The target, shikimate kinase from Actinomycetes: MPDARPPAPVLVLLGPAATGKSTLGALVAQRLGVPFVDLDAVADRYYPEVGWSVERLVERVGVVGRVAAEREWEPARAHATERAVAEHPGSVLALGAGHASYTDPAQLARVRAALASVPHVVLVLPSTDREHALGVLRARSLAAKGTDWRPAGHDFLAEWFDDPGTRSLAHRTLVTGTEDPAASARRLAAALG

The starting nanobody: QVQLQESGGGLVQPGGSLRLSCAASGSLSAGSLLGWYRQAPGKQREQVATITRDGRANYADSVKGRFTISRDNAKNTVYLQMNSLKPEDTAVYYCNALDIETKSGPLDSWGQGTQVTVSS

Predicted starting complex, target first:
Amino acid sequence: MPDARPPAPVLVLLGPAATGKSTLGALVAQRLGVPFVDLDAVADRYYPEVGWSVERLVERVGVVGRVAAEREWEPARAHATERAVAEHPGSVLALGAGHASYTDPAQLARVRAALASVPHVVLVLPSTDREHALGVLRARSLAAKGTDWRPAGHDFLAEWFDDPGTRSLAHRTLVTGTEDPAASARRLAAALG
Amino acid sequence: QVQLQESGGGLVQPGGSLRLSCAASGSLSAGSLLGWYRQAPGKQREQVATITRDGRANYADSVKGRFTISRDNAKNTVYLQMNSLKPEDTAVYYCNALDIETKSGPLDSWGQGTQVTVSS
Repeated sequence: MPDARPPAPVLVLLGPAATGKSTLGALVAQRLGVPFVDLDAVADRYYPEVGWSVERLVERVGVVGRVAAEREWEPARAHATERAVAEHPGSVLALGAGHASYTDPAQLARVRAALASVPHVVLVLPSTDREHALGVLRARSLAAKGTDWRPAGHDFLAEWFDDPGTRSLAHRTLVTGTEDPAASARRLAAALG
Repeated sequence: QVQLQESGGGLVQPGGSLRLSCAASGSLSAGSLLGWYRQAPGKQREQVATITRDGRANYADSVKGRFTISRDNAKNTVYLQMNSLKPEDTAVYYCNALDIETKSGPLDSWGQGTQVTVSS
């Protein structure tokens, strides 16, 4: 019987910031001969469909603080994920950290439903050891972006790494270790196969 | 990257005033949010006041009516005028810039902090 699932990306990558999802996703897409989409790069077109934007988020931070503002717009992040999955069949799609991590279980459920048609959902981590992984991700984030992801004492890297909701979305985990991105892409592409 | 330098902290008696300054170097987007945070010993860092580039201010309830945040865009400097100071205001005060980066979300930059001590 033909598969009746709706068209969807062939691979979705999840994980905390600085795991290398964009680099890995682009390399896997190149090997498979399919488009690569980085949701962080395109999500600004989706947030306004539900009355949100990064600019509105920054305004809300001023009023309610960073953590509360991030909770307020969880529905917008879930919406962007739904839209990206629907608009990019046949692609490799990398989600931002916040597109797979929610405190509201209704938003996690929306994303789980959107990903149901995706044949491969892969969590990317540098290590399964929590302290080593967070150390690597924090060093990378400081070097590349000047942030340790701990505004006002709240540790977003730890939140994303520890989130059981995010982990529950993944079909498998790719642990990159000290492997270069091309080697990781070869391993992942072979496993899809 | 934005670099932030605070000044103006010190020791003051209850009821007194201090003015904190924070000079920002580098580029900030039109949507940037500048602010002051504080951390007392053994407590979490808390938001005290924020101000948008167009001058819209927000304050923690504990400082409303006593503190005023202002911003001089020509000097790229944010100020915190602290009046009617209380012992509870004793903390290290940090300047913060939150700037828009669509690929990773808003990113924070922090100053090194300036000590404010209100002795009873």

The site centred on a helical stretch of the target bearing Val54, Leu57, Val58, Val61 and Gly62, flanked by the charges of Glu55, Glu59 and Arg66. Nearby lay the target's Lys145 and a loop carrying Trp149, Pro151 and Ala152. All structures and binding changes here came from computer prediction, with nothing measured in the lab. Numbering is sequential along each chain and follows no antibody scheme. Swaps were always in the binder, and the residues they touched were the target's.

Step 1 was R56Q/P106S. In CDR2, Arg56 formed a salt bridge with Glu59; in CDR3, Pro106 lay against Val54, Leu57 and Val58, its backbone hydrogen-bonded to Arg66. The variant ranked far worse, with no reliable pose. Giving up both a charge pair and a nonpolar contact was probably too costly.

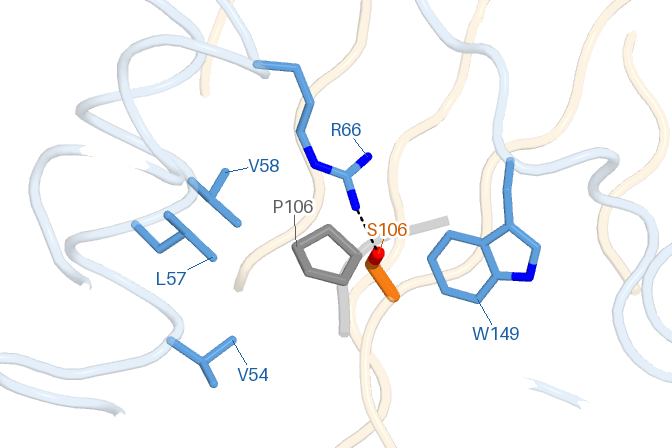
P106S near the target's Val54, Leu57, Val58 and Arg66, with the old side chain gray, the new one orange and target residues blue. These views use one predicted model apiece and draw its polar contacts as dashes; only those that persist from model to model count as bonds in the text.

Step 2, L33I/K103Y/P106F, changed CDR1's Leu33, which rested on Val58, Val61 and Gly62, along with Lys103, which grazed Asp40, and Pro106. Predicted binding was far worse, and no convincing complex formed. All three replacements could make nonpolar contacts, so shape may have been the problem.

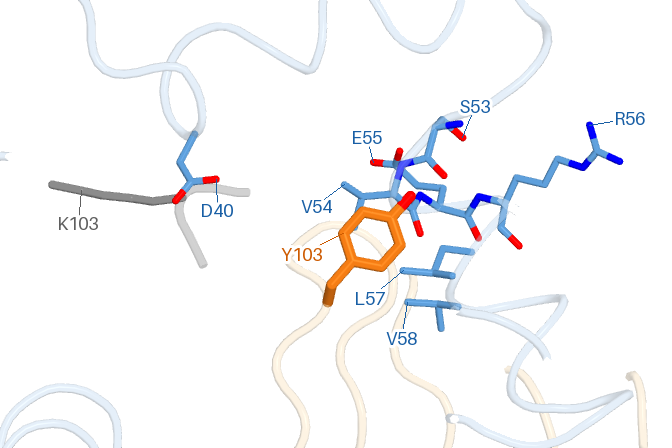
K103Y, overlaid on the earlier pose, near the target's Asp40, Val54 and Glu55.

Step 3, L33W/I100V, altered two residues on the helix: Leu33 again, and CDR3's Ile100, which touched Val54, Glu55 and Val58. It ranked far worse and could not be placed with confidence. Tryptophan may have crowded the helix while valine fell short of it.

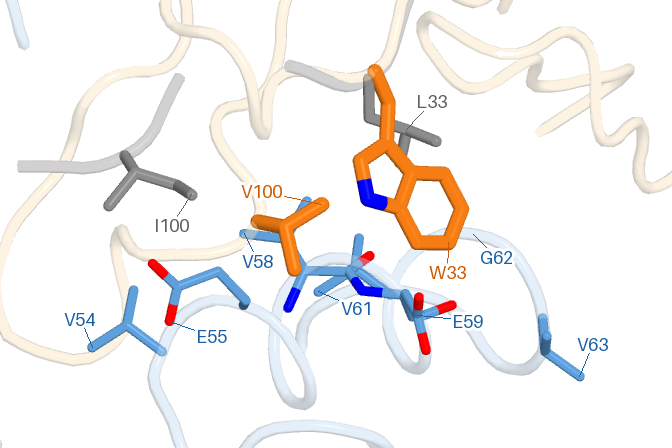
L33W/I100V, overlaid on the earlier pose, beside the target's Val54, Val58 and Val61.

In step 4, L98N/D108S replaced CDR3's Leu98, which covered Val58 and Val61, and Asp108, the salt-bridge partner of Arg66. The variant was predicted to bind far worse, its position uncertain. A polar amide would be a poor cover for two valines, though the missing charge could also have mattered.

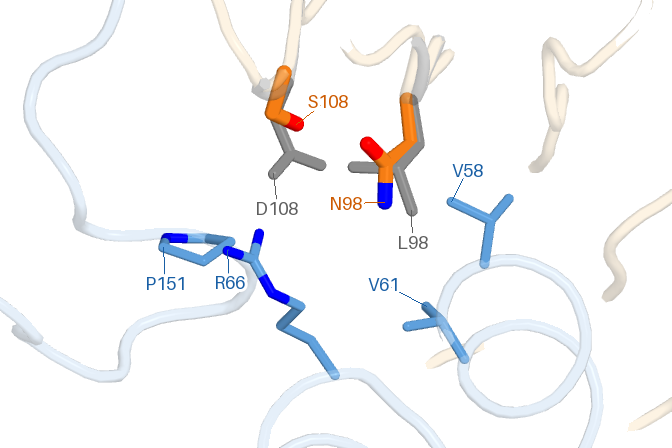
L98N/D108S, overlaid on the earlier pose, with the target's Val58, Val61 and Arg66.

Step 5 combined N58H/P106L/D108H. CDR2's Asn58 had touched Gly62 and Val63, Pro106 the nonpolar helix face, and Asp108 Arg66. This ranked better and became the working design. His58 added a hydrogen bond to the Gly62 backbone, Leu106 lay on Leu57 and Val58 while keeping the backbone bond to Arg66, and His108 met Pro151. The salt bridge to Arg66 was thus dispensable in this combination, perhaps offset by a closer fit.

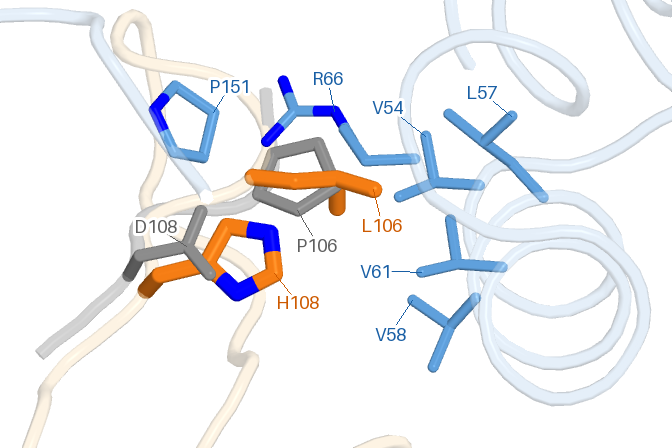
P106L/D108H among the target's Leu57, Val58, Arg66 and Pro151.

Step 6, T102P/G105H, changed two CDR3 residues that had no consistent contact with the target. Predicted binding was better, and both swaps joined the working design. His105 hydrogen-bonded to Asp40 and Lys145, plausibly because its ring can both donate and accept. The binder's Lys103 settled against Asp38, Asp40 and Ala41, while its Arg56 lost some packing on Glu59. Pro102 made no steady contact but may have stiffened the loop.

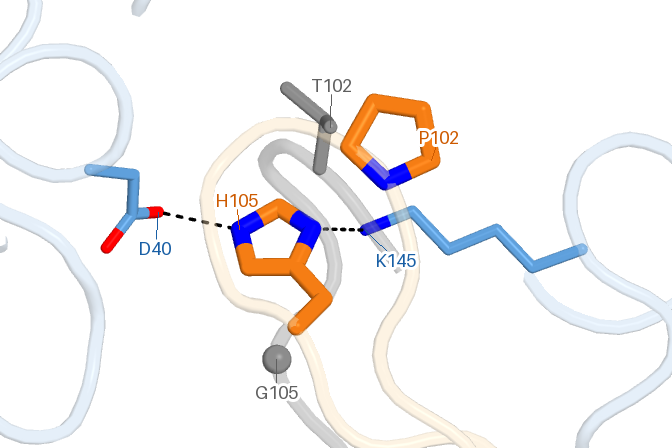
T102P/G105H with the target's Asp40 and Lys145.

Step 7 was L33E/L106F. By then Leu33 touched Val61 and Gly62, and Leu106 touched Val54, Leu57 and Val58. The pair ranked far worse, leaving no trustworthy pose. A carboxylate against a nonpolar surface and an oversized ring were both plausible causes.

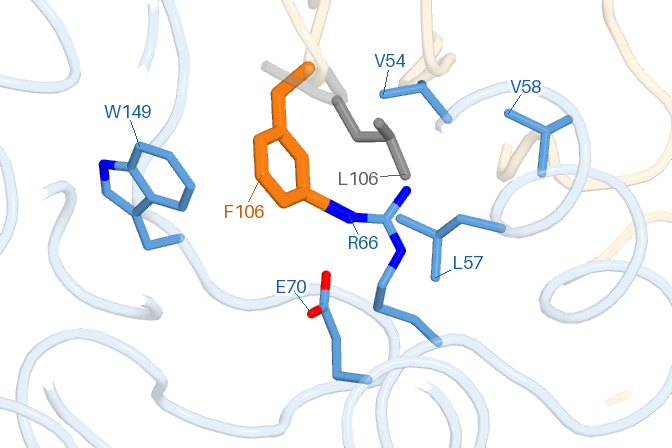
L106F near the target's Val54, Leu57, Val58 and Arg66.

Step 8, L33Q/L98V, replaced the two leucines that shared Val61. The variant was predicted to bind worse. Gln33 hydrogen-bonded to the backbone of Val58 and Gly62, but neither new residue packed on Val61, and the binder's framework Gln47 lost its bond to that residue's backbone. The new hydrogen bonds apparently could not repay the lost coverage.

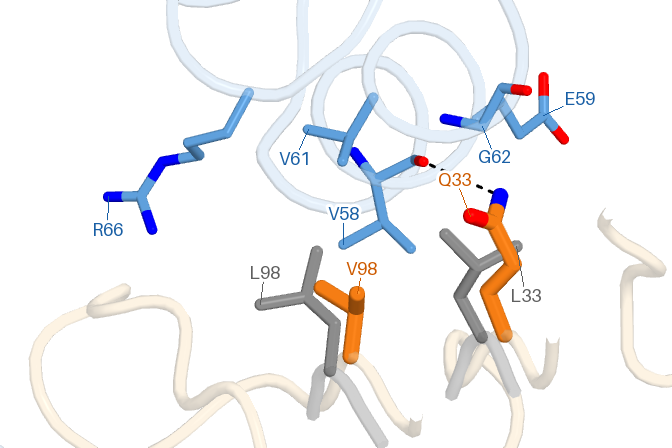
L33Q/L98V beside the target's Val58, Val61 and Gly62.

In step 9, I100Y/L106I changed two residues that each touched Val54 and Val58. It ranked far worse. Tyr100 kept both valines but lost Glu55, while Ile106 touched only Leu57 and Arg66. The binder shifted, and its Gln47 and Thr50 lost backbone bonds to Val61 and Gly62. Even the isomer swap may have mattered, since isoleucine branches closer to the main chain.

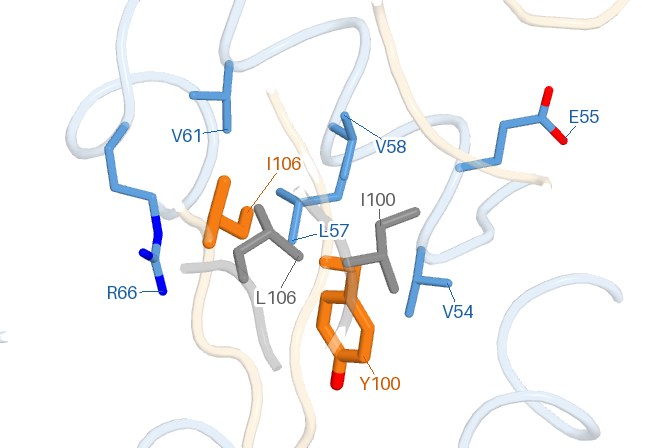
I100Y/L106I against the target's Val54, Leu57, Val58 and Arg66.

Step 10 was T50Y/L106R/H108N. CDR2's Thr50 bonded to the Gly62 backbone, Leu106 sat on the helix, and His108 touched Pro151 and now hydrogen-bonded to Arg66. The prediction was for far worse binding, without a credible pose. Tyrosine may not have fitted Thr50's space, and Arg106 would have brought like charge near the target's Arg66.

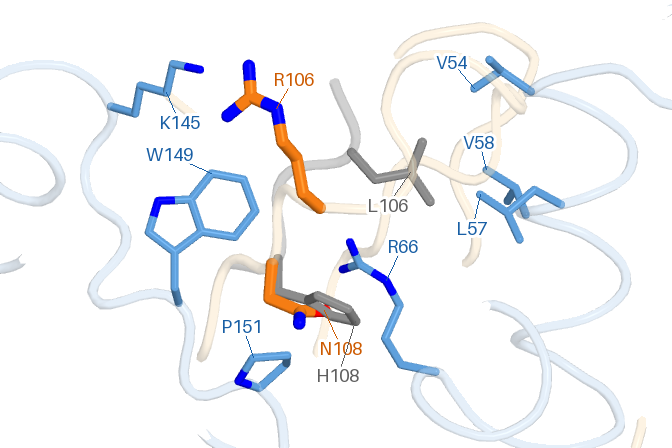
L106R/H108N, overlaid on the earlier pose, near the target's Leu57, Arg66 and Pro151.

Step 11, L98V/S104W, shortened Leu98 on Val58 and Val61 and enlarged Ser104, which at this stage bonded to Asp44 and touched Val54. The result ranked worse. Trp104 lay on both partners without the hydrogen bond, Val98 only brushed Val61, and the binder's Gln47 again lost its Val61 bond. The echo of step 8 suggested that valine was too short here.

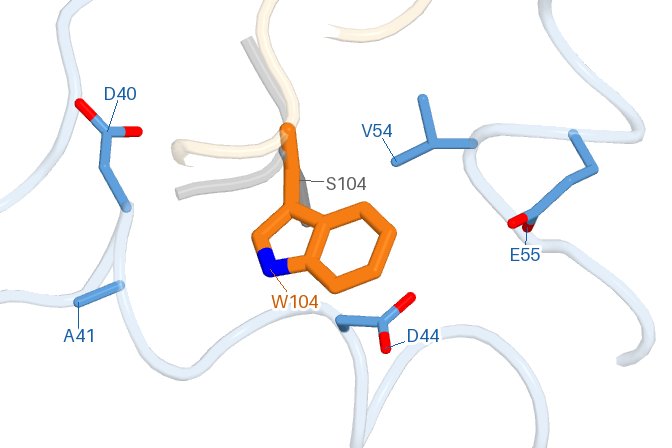
S104W near the target's Asp44, Val54 and Glu55.

Step 12, I100Q/L107R, replaced Ile100 on Val54, Glu55 and Val58, and Leu107, then resting on Lys145 and Thr147. Binding was predicted to be worse. Gln100 retained only Val54, and Arg107 scarcely reached Lys145 and Gly146. Thinner packing was a likely cause, perhaps with repulsion from Lys145.

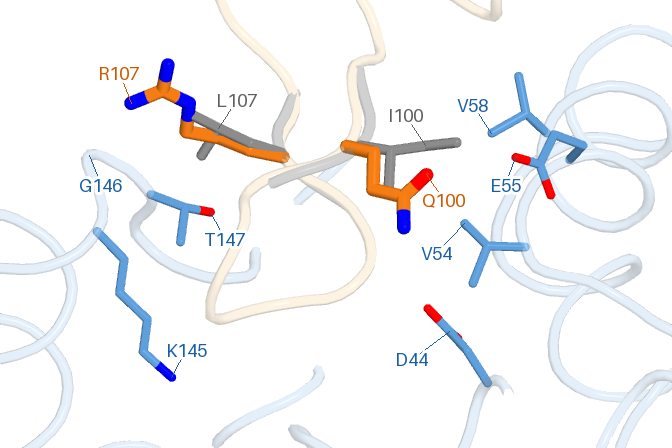
I100Q/L107R with the target's Val54, Val58, Lys145 and Thr147.

Step 13, L33A/R56P, removed the leucine on Val61 and Gly62 and the arginine paired with Glu59. It ranked far worse. Ala33 just grazed Val58, Pro56 found no lasting partner, and the binder's Thr50 lost its Gly62 bond. Both replacements probably lacked the necessary reach.

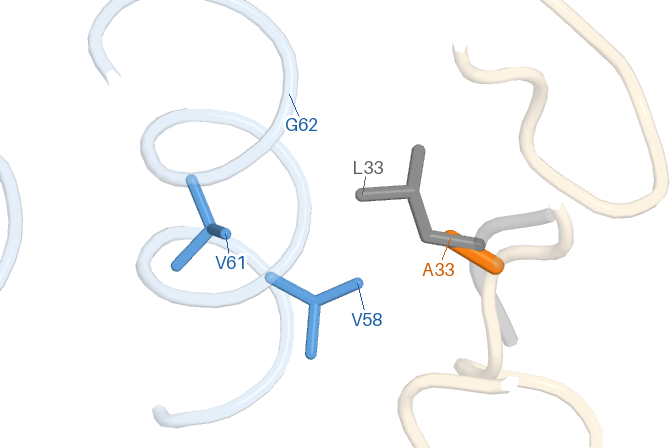
L33A beside the target's Val58, Val61 and Gly62.

Step 14 was H58N/I100V/K103R. His58 touched Gly62 and Val63, now bonding to the latter's backbone; Ile100 spanned Val54, Glu55 and Val58; Lys103 paired with Asp38. The trio was predicted to bind worse. Arg103 preserved the salt bridge, but Asn58 lacked the hydrogen bond and Val100 reached only Val54, making those two the likelier causes.

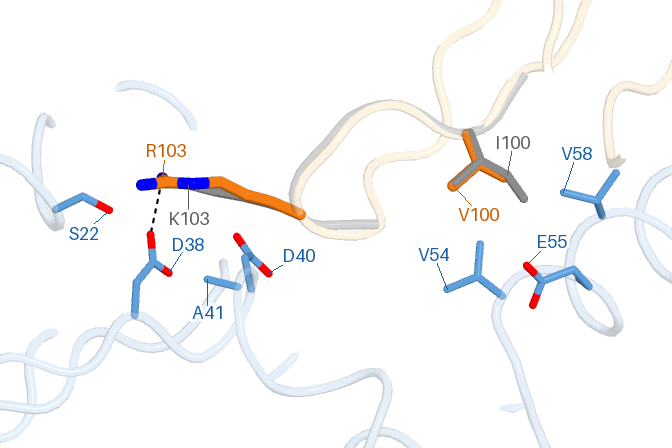
I100V/K103R near the target's Asp38, Asp40, Val54 and Val58.

In step 15, H105D/L106E put acids in place of His105, bonded to Asp40 and Lys145, and Leu106, on the nonpolar helix face. The variant ranked far worse and had no dependable pose. Asp105 may have been repelled by Asp40, and Glu106 would have been costly to bury.

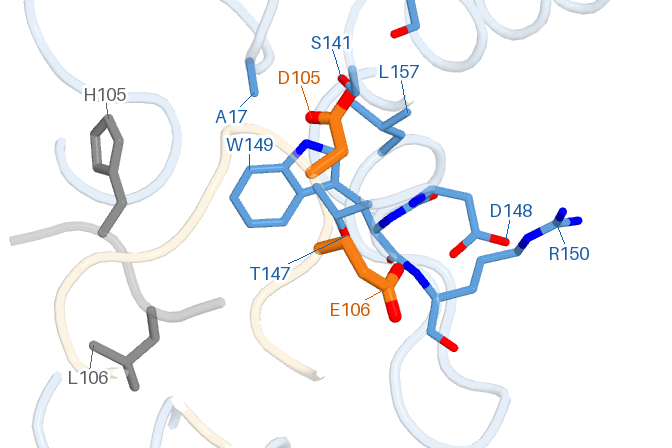
H105D/L106E, overlaid on the earlier pose, near the target's Thr147, Asp148, Trp149 and Arg150.

Step 16, L33G/L98W, shrank one of the leucines on Val61 and enlarged the other. Far worse binding was predicted, with the placement unresolved. Extra bulk at one position apparently could not fill the gap at the other.

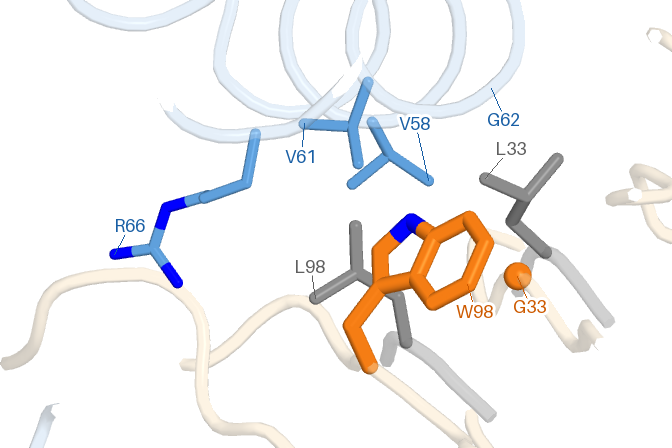
L33G/L98W with the target's Val58, Val61 and Gly62.

Step 17, E101D/S104R, changed CDR3's Glu101, which had no regular partner, and Ser104, on Asp44 and Val54. It ranked better and was carried forward. Asp101 formed a salt bridge with Lys145, and Arg104 paired with Asp44 and Glu55 while still touching Val54. The binder's Trp110 regained Ala152, though its Lys103 lost its packing around Asp40. Matching charges on both sides of the loop probably outweighed that loss.

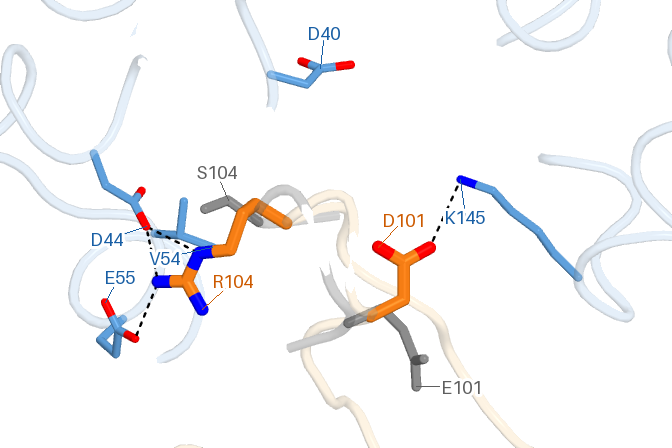
E101D/S104R among the target's Asp44, Val54, Glu55 and Lys145.

Step 18 was T52S/K103R. CDR2's Thr52 had no persistent contact, and Lys103 now only skimmed Ser22, Asp38, Asp40 and Lys145. The ranking was essentially unchanged, so the working design stayed. Ser52 remained unengaged, Arg103 bonded to Ser22 and paired with Asp38, and the binder's Trp110 lost Ala152. The added polar contacts brought no clear predicted gain.

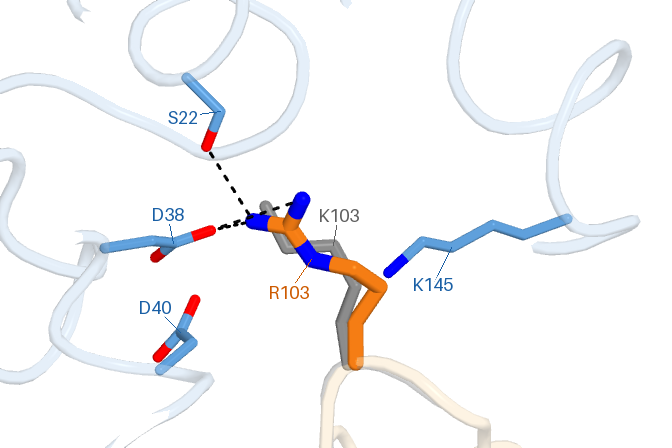
K103R near the target's Ser22, Asp38, Asp40 and Lys145.

The best design came from step 17 and carried N58H/E101D/T102P/S104R/G105H/P106L/D108H. It had a confidently modelled interface and was predicted to bind far better than the start.

Its sequence: QVQLQESGGGLVQPGGSLRLSCAASGSLSAGSLLGWYRQAPGKQREQVATITRDGRAHYADSVKGRFTISRDNAKNTVYLQMNSLKPEDTAVYYCNALDIDPKRHLLHSWGQGTQVTVSS

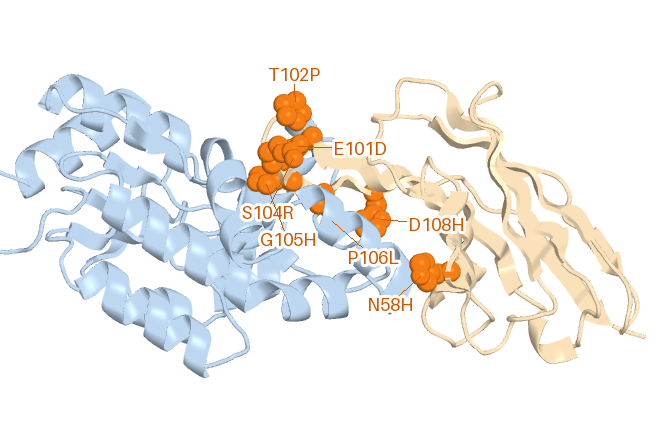
The whole final complex, with the target pale blue, the binder pale orange and side chains that differ from the start as orange spheres.

Because the swaps came in groups, preferences at single positions remained inferences. The predictions favored covering the target's Val54, Leu57, Val58 and Val61 with closely fitted aliphatic side chains: the binder's Leu33, Leu98, Ile100 and Leu106. The binder's Gln47 and Thr50 held the backbone at Val61 and Gly62, and its Leu107 and Trp110 packed on Thr147 and Ala152.

Around that core, the predictions favored complementary polar groups on the binder: Arg56 for Glu59, Asp101 for Lys145, and Arg104 for Asp44 and Glu55. Histidines suited position 58 by Val63, position 105 between Asp40 and Lys145, and position 108 by Arg66 and Pro151. They disfavored charged or polar residues, aromatic rings, and shortened or differently branched side chains at the four core positions, as well as combinations that gave up the Glu59 salt bridge or set like charges together.